# A nanobody against an EfeO-type cupredoxin-like protein

The surface covered by this nanobody comprised the target's N-terminal loop, a neighbouring set of strands and adjoining loops, with lysines set among aromatic and aliphatic side chains. The target was an EfeO-type cupredoxin-like domain-containing protein from Bacilli.

Target sequence: MFGKISNEVKVTVDGGYKPDHFKLKAGVPAKVTFVRVSDKGCTQQVIFNGEKRDLPLNQPITFEFTPAEKETIDWSCGMKMVHGKYVVK

Starting nanobody: EVKLVESGGGLVQPGGSLRLSCAASGFTTIIDVMGWYRQTPGKQRDLVADINYLGDTNYGDSVKGRFTISRDNTKNTVYLQMNSLKPEDTAVYYCAAEPFDATGLIYWGQGTQVTVSS

A model of the two together, with the target as the first chain:
């Protein structure tokens, strides 16, 4: 699995994020989907790429974008208490 | 300075066991993938096993069922439990690590010799 990157990522939200770190390839359209599966923690909203969205229980919420620059990007719950990161390669 | 240090190699009889360890230091990010490759003279390095930070594993076909990879994320250390060793397992075993950063670089240890001989 060395060097493998998928630009379609599913993040399970169950009081935290799983995965809470992932890689995206620059210049390739990405789909990042959050699915909240419990009421644990402060994760009823997500701030991703500067956009805050509600995560209704068991409803897939997808962000679509094409990452352009090689960088590390932080994302969080609405209260900025629980964090994740992605790296564009 | 990034450094990968392998240990646990040596000489063992067929059917025996060895446990390899690889301690990583100097990484400034989470290490995404850690793993083991092996090489015999005149051949390219072959994947033995790898493991990502979530605990997902892959094994080479020739070692599946005999070798077990694991990692301790608090120590940045990967282990290879090698059971039921065969003469064909004789090789230099290299630790590899891919950090969770934008460089895409894979770092390698110096290698440890494993010899399976009667």
């Amino acid at each position: 699995m060395f060097g493998k990157i998928s630009n379609e990522v599913k993040v399970t939200v169950d009081g935290g994020y799983k995965p809470d770190h992932f890689k995206l390839k620059a210049g390739v359209p990405a789909k990042v989907t959050f699915v909240r599966v419990s009421d644990k923690g402060c994760t009823q909203q997500v701030i991703f790429n500067g956009e805050k969205r509600d995560l209704p229980l068991n409803q897939p919420i997808t962000f679509e974008f094409t990452p352009a620059e090689k960088e590390t990007i932080d994302w969080s719950c609405g209260m900025k208490m629980v964090h994740g990161k992605y790296v564009v390669k | 300075e990034v450094k990968l240090v392998e240990s646990g190699g040596g000489l063992v009889q067929p059917g025996g066991s060895l446990r390899l360890s690889c301690a990583a230091s100097g990484f400034t990010t989470i290490i995404d993938v850690m793993g083991w490759y092996r090489q015999t003279p005149g051949k390219q390095r072959d994947l033995v096993a790898d493991i990502n930070y979530l605990g997902d594993t892959n094994y080479g076909d020739s070692v599946k069922g005999r070798f077990t990879i694991s990692r301790d994320n608090t120590k940045n250390t990967v282990y290879l439990q090698m059971n039921s060793l065969k003469p064909e397992d004789t090789a230099v075993y290299y630790c590899a690590a891919e950090p969770f950063d934008a460089t895409g670089l894979i770092y390698w240890g110096q290698g440890t010799q494993v010899t399976v001989s009667s």

At the outset, binder residues V33, Y37, D50, N52, A96, E98 and I106 gathered around the target's M1 and F2. Binder I30, D32, Y53 and F100 lay along the target's D20 to K23, while binder A102 reached target K70. All structures and effects described here came from computation, not from experiment.

## 1. E98Y

The E98Y mutant showed a large loss of predicted affinity. In the binder's CDR3, E98 had formed salt bridges with target K23 and K89, hydrogen-bonded to the backbone of target G3 and rested against target F2. The mutant could not be placed reliably, but a bulky, neutral tyrosine would be unable to supply that charge pairing.

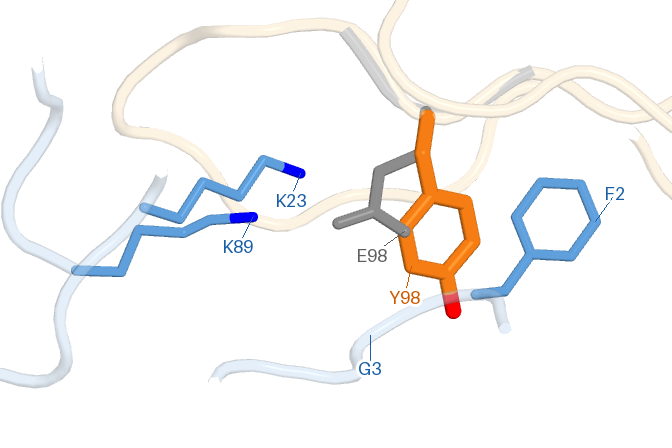
E98Y laid onto the earlier pose near target F2, G3, K23 and K89, with the old side chain gray, the new one orange and target residues blue. Each close-up shows one of several predicted models, with close polar atoms joined by dashes; a bond that most other predictions lack is treated as absent in the text.

## 2. L54D

The L54D mutant was predicted to bind about as well as the starting design, which was retained. Leucine at this CDR2 position only grazed target P19, and aspartate only grazed target P19 and H21. Binder F100 gained contact with target K85, without evident benefit. Position 54 seemed too peripheral for its chemistry to matter much.

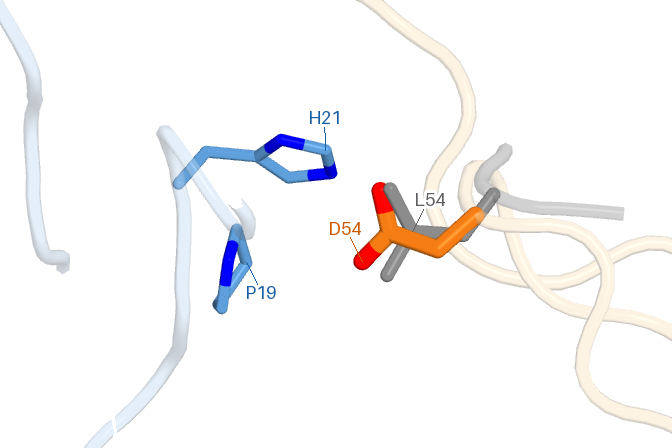
L54D beside target P19 and H21.

## 3. D50N and F100R

For the D50N and F100R mutant, the computed interface was weaker. D50 in CDR2 had hydrogen-bonded to the backbone of target M1, and F100 in CDR3 had lain against target H21, F22, K23 and V87. No dependable pose emerged. Removing an acid near the target's amino terminus or adding arginine near its lysines could each have been costly.

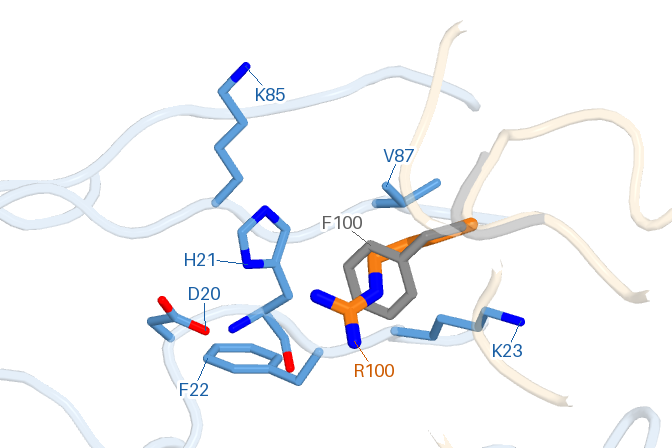
F100R laid onto the earlier pose, with target D20, H21, F22, K23, K85 and V87.

## 4. A96R and D101T

Together, the A96R and D101T mutations decreased the binder's predicted affinity. Within CDR3, A96 had touched target F2, while D101 had only brushed target V87 and K89. The new arrangement was uncertain. Arginine may have crowded the target's phenylalanine, and both mutations made the loop more positive, but their effects could not be separated.

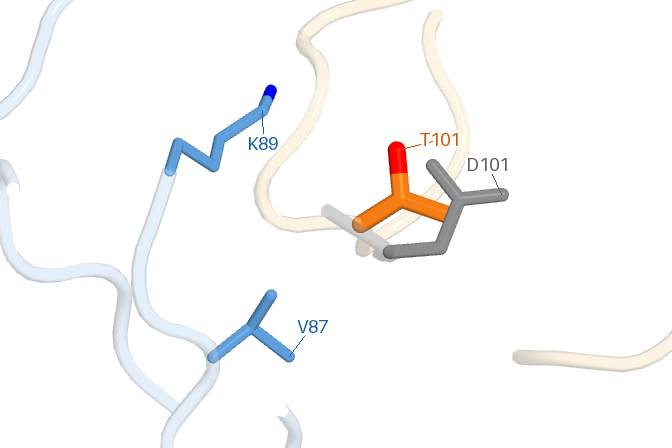
D101T laid onto the earlier pose, with target V87 and K89.

## 5. E98I

E98I brought a loss of predicted affinity. Isoleucine could offer neither the glutamate's salt bridges to target K23 and K89 nor a side-chain hydrogen bond to target G3. Although no reliable pose was found, the result again suggested that hydrophobic bulk was a poor exchange for this carboxylate.

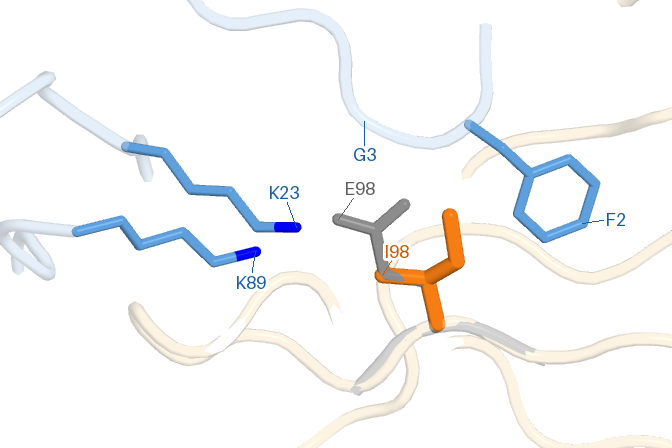
E98I laid onto the earlier pose, with target F2, G3, K23 and K89.

## 6. N58T and A102V

The mutant carrying N58T and A102V was expected to bind more tightly than the start, and became the best design so far. In CDR3, alanine had met only target K70, whereas valine also reached target E71 and V87. Position 58 in CDR2 skimmed target M1 before and after. The broader packing of valine was the likelier explanation, though neither mutation was tested alone. Both were carried forward.

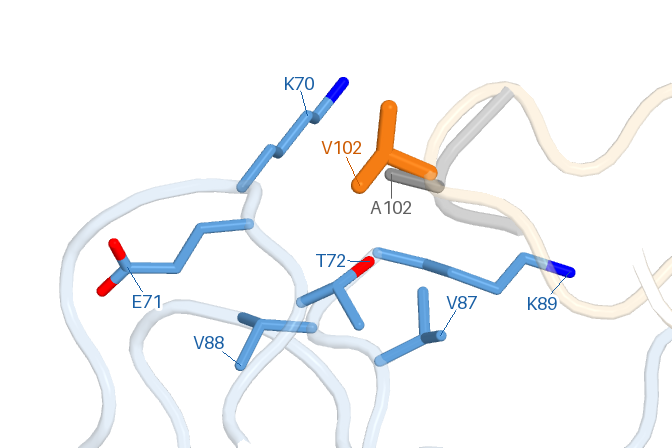
A102V among target K70, E71, T72, V87, V88 and K89.

## 7. V33D and F100W

With V33D and F100W, the modelled interface was far weaker than in the best design so far. V33 in CDR1 had nestled against target M1 and F2, and binder F100 against target H21, F22 and K23. Without a trustworthy pose, the cause remained open: aspartate may have buried a charge among nonpolar groups, or tryptophan may have been too large.

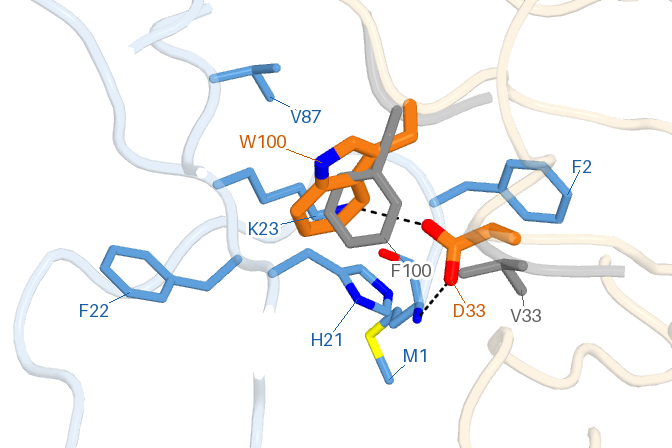
V33D and F100W with target M1, F2, H21, F22, K23 and V87.

## 8. F100T

The F100T mutation lowered the binder's predicted affinity. Threonine touched target H21 and V87 but gave up the ring's contacts with target F22 and K23. Binder D32 also stopped packing against target K23, and a new backbone hydrogen bond from binder D101 to target K89 did not compensate. A small polar residue apparently covered too little of this strand.

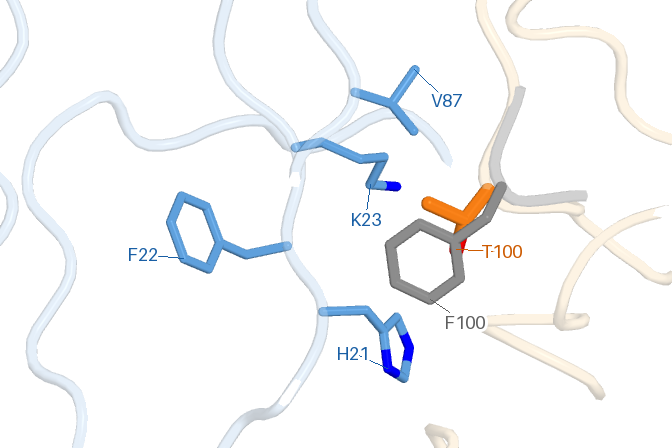
F100T with target H21, F22, K23 and V87.

## 9. A96V

A96V left predicted affinity about level and was not kept. Valine at this CDR3 position touched target F2, just as alanine had. There seemed to be room for a somewhat larger nonpolar group, but the added bulk found no new partner.

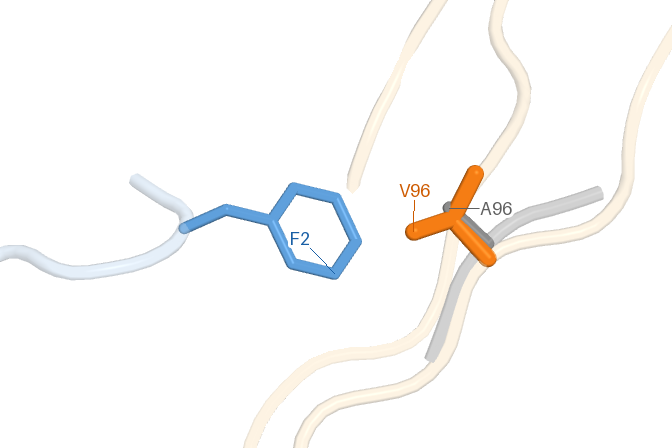
A96V beside target F2.

## 10. G104D

The G104D mutant was predicted to bind more tightly than the best design so far, and replaced it. Glycine in CDR3 had scarcely met target K89, and aspartate made only glancing contact with target K70 and K89. Nearby, however, binder D101 and T103 gained backbone hydrogen bonds to target K89. Aspartate may have steadied the loop while complementing the lysines' charge.

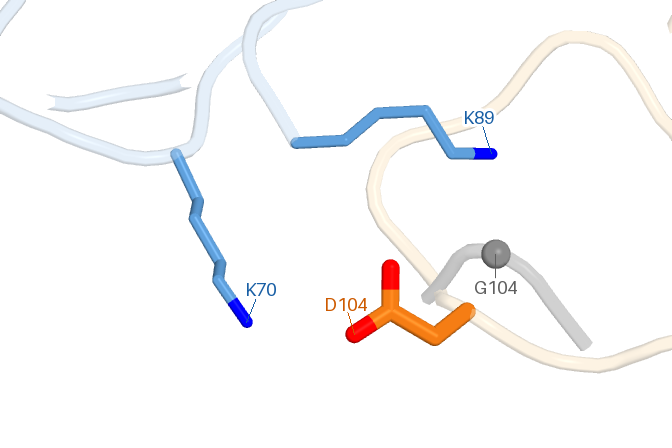
G104D with target K70 and K89.

## 11. N52G and P99K

For the N52G and P99K mutant, computed binding was much poorer. N52 in CDR2 had leaned on target M1, while P99 in CDR3 had hardly touched target K89. No convincing pose was obtained. Glycine removed a contacting side chain, and lysine replaced a rigid residue with a positive one near target lysines; either could have contributed.

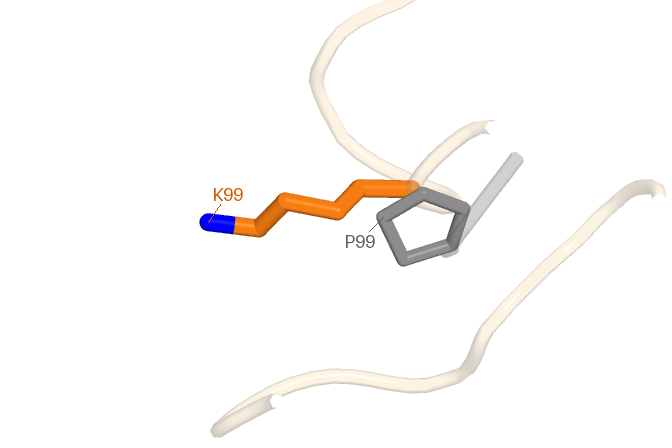
P99K, with no target residue close enough to be drawn.

## 12. T103Q

Within the binder, T103Q reduced predicted affinity. The backbone of T103 in CDR3 had hydrogen-bonded to target K89, whereas glutamine kept no consistent contact with the target. Because the lost bond involved the main chain, the substitution probably acted through the position of the loop.

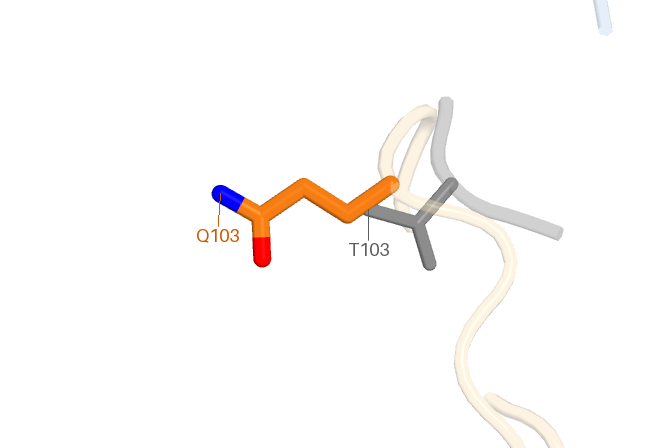
T103Q, with no target residue near enough to appear.

## 13. I30L

I30L gave a gain in predicted affinity and was incorporated into the best design so far. Both isomers at this CDR1 position lay against target H21. Elsewhere, binder D101 gained a salt bridge with target K89, and binder F100 lost contact with target V87. Leucine's different branching may have fitted the histidine better, but the local contacts did not explain the gain.

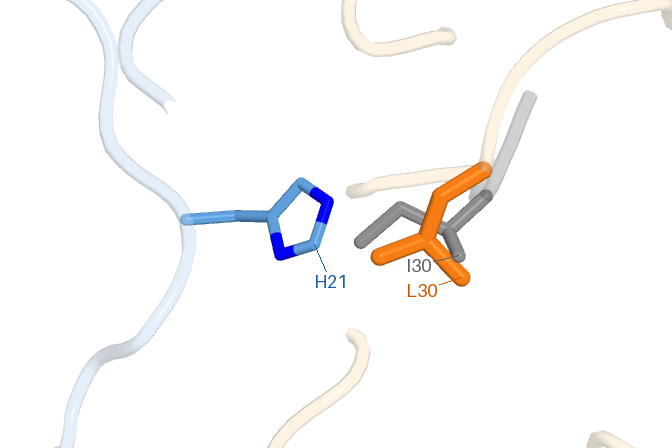
I30L beside target H21.

## 14. T103E

The T103E mutant was expected to bind about as well as the best design so far, and was not adopted. Unlike glutamine, glutamate preserved the backbone hydrogen bond to target K89. That lysine exchanged its salt bridge with binder D101 for one with binder E98, and binder V102 gained contact with target V87. Negative charge may have helped keep the longer side chain's backbone near the lysine, with little net advantage over threonine.

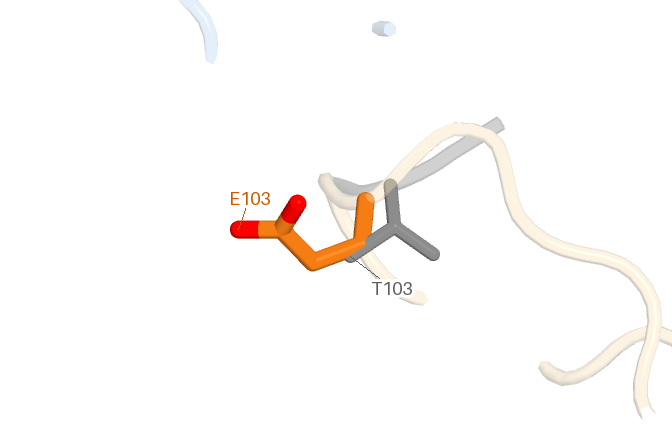
T103E, with no target residue within drawing range.

## 15. E98Y and F100L

With E98Y and F100L, the predicted interface was far weaker. Binder E98 had engaged target F2, G3 and K23, and binder F100 had covered target H21 to K23. The mutant had no well-defined pose. E98Y alone had been very damaging in the starting design and could have sufficed here, leaving leucine's effect unknown.

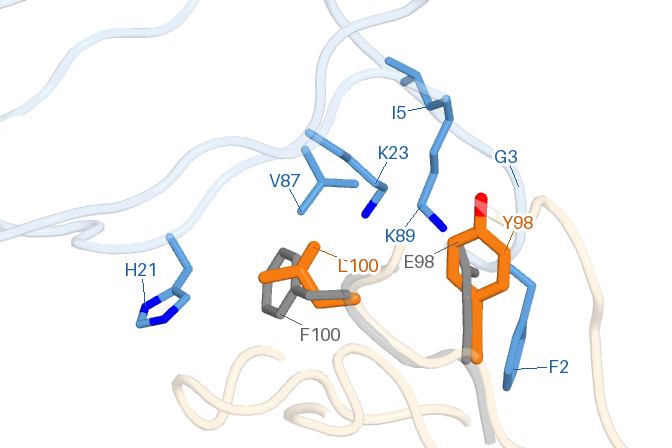
E98Y and F100L with target F2, G3, I5, H21, K23, V87 and K89.

## 16. G35S and E98R

The G35S and E98R mutations sharply decreased predicted affinity. G35 in CDR1 had lain just within reach of target F2, and binder E98 had paired with target K23. The new contacts could not be established. Reversing the charge beside that lysine was a plausible cause, although serine might also have crowded target F2.

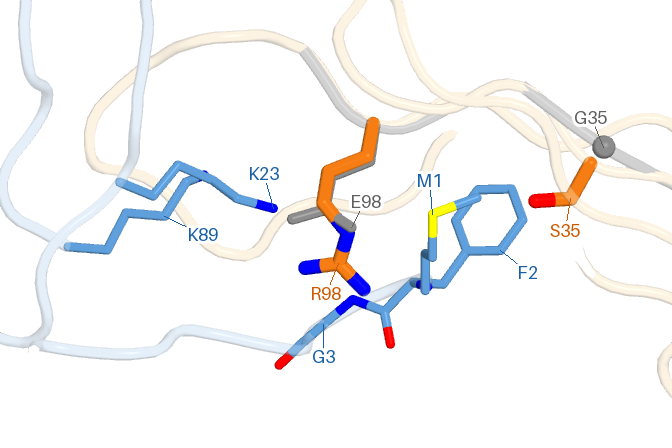
G35S and E98R laid onto the earlier pose, with target M1, F2, G3, K23 and K89.

## 17. N52W

N52W produced a large drop in predicted affinity. The compact asparagine in CDR2 had sat against target M1, and the tryptophan mutant could not be positioned with confidence. Its indole ring probably needed more room than was available around the target's N-terminus.

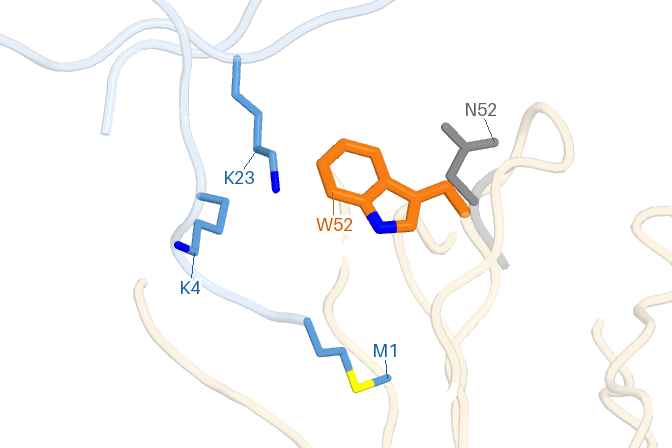
N52W with target M1, K4 and K23.

## 18. D50W

For the D50W mutant, modelled binding was much weaker. Tryptophan in CDR2 touched target F2 and G3, but lost the aspartate's packing and hydrogen bond with target M1. Binder V33 and N52 also parted from that methionine, and binder E98 lost its hydrogen bond to target G3. The large ring appeared to displace the target's N-terminus, disturbing the neighbouring contacts as well.

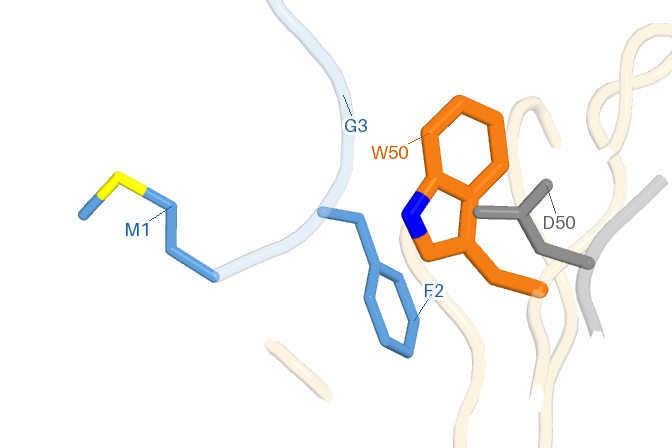
D50W with target M1, F2 and G3.

## The final design and the target's preferences

The best design overall combined I30L, N58T, A102V and G104D. It was predicted to bind far better than the start, and its interface was modelled with moderate confidence.

Final nanobody: EVKLVESGGGLVQPGGSLRLSCAASGFTTLIDVMGWYRQTPGKQRDLVADINYLGDTTYGDSVKGRFTISRDNTKNTVYLQMNSLKPEDTAVYYCAAEPFDVTDLIYWGQGTQVTVSS

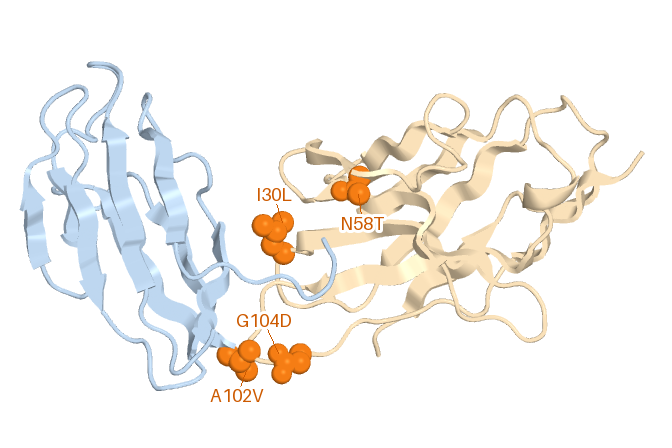
The whole final complex, with the target pale blue, the binder pale orange and side chains that differ from the start as orange spheres.

The predictions favored a close-fitting seat for the target's M1 and F2, built from binder V33, Y37, A96 and I106, with compact polar side chains at D50 and N52. Along the target's H21 to K23, they favored leucine at binder position 30, phenylalanine at 100 and glutamate at 98. Binder D32 and Y53 added polar contacts there but were never varied. Near target K70 and K89, the preference was for an acidic CDR3 with aspartate at 104, a backbone able to hydrogen-bond to target K89, and probably valine at 102.

The changes to avoid, by the same predictions, were large rings at binder positions 50 and 52, loss of the acid at 98, a small polar residue at 100 and glutamine at 103. Added positive charge in CDR3 and an acid at 33 also looked unfavorable, though they were seen only in paired mutations.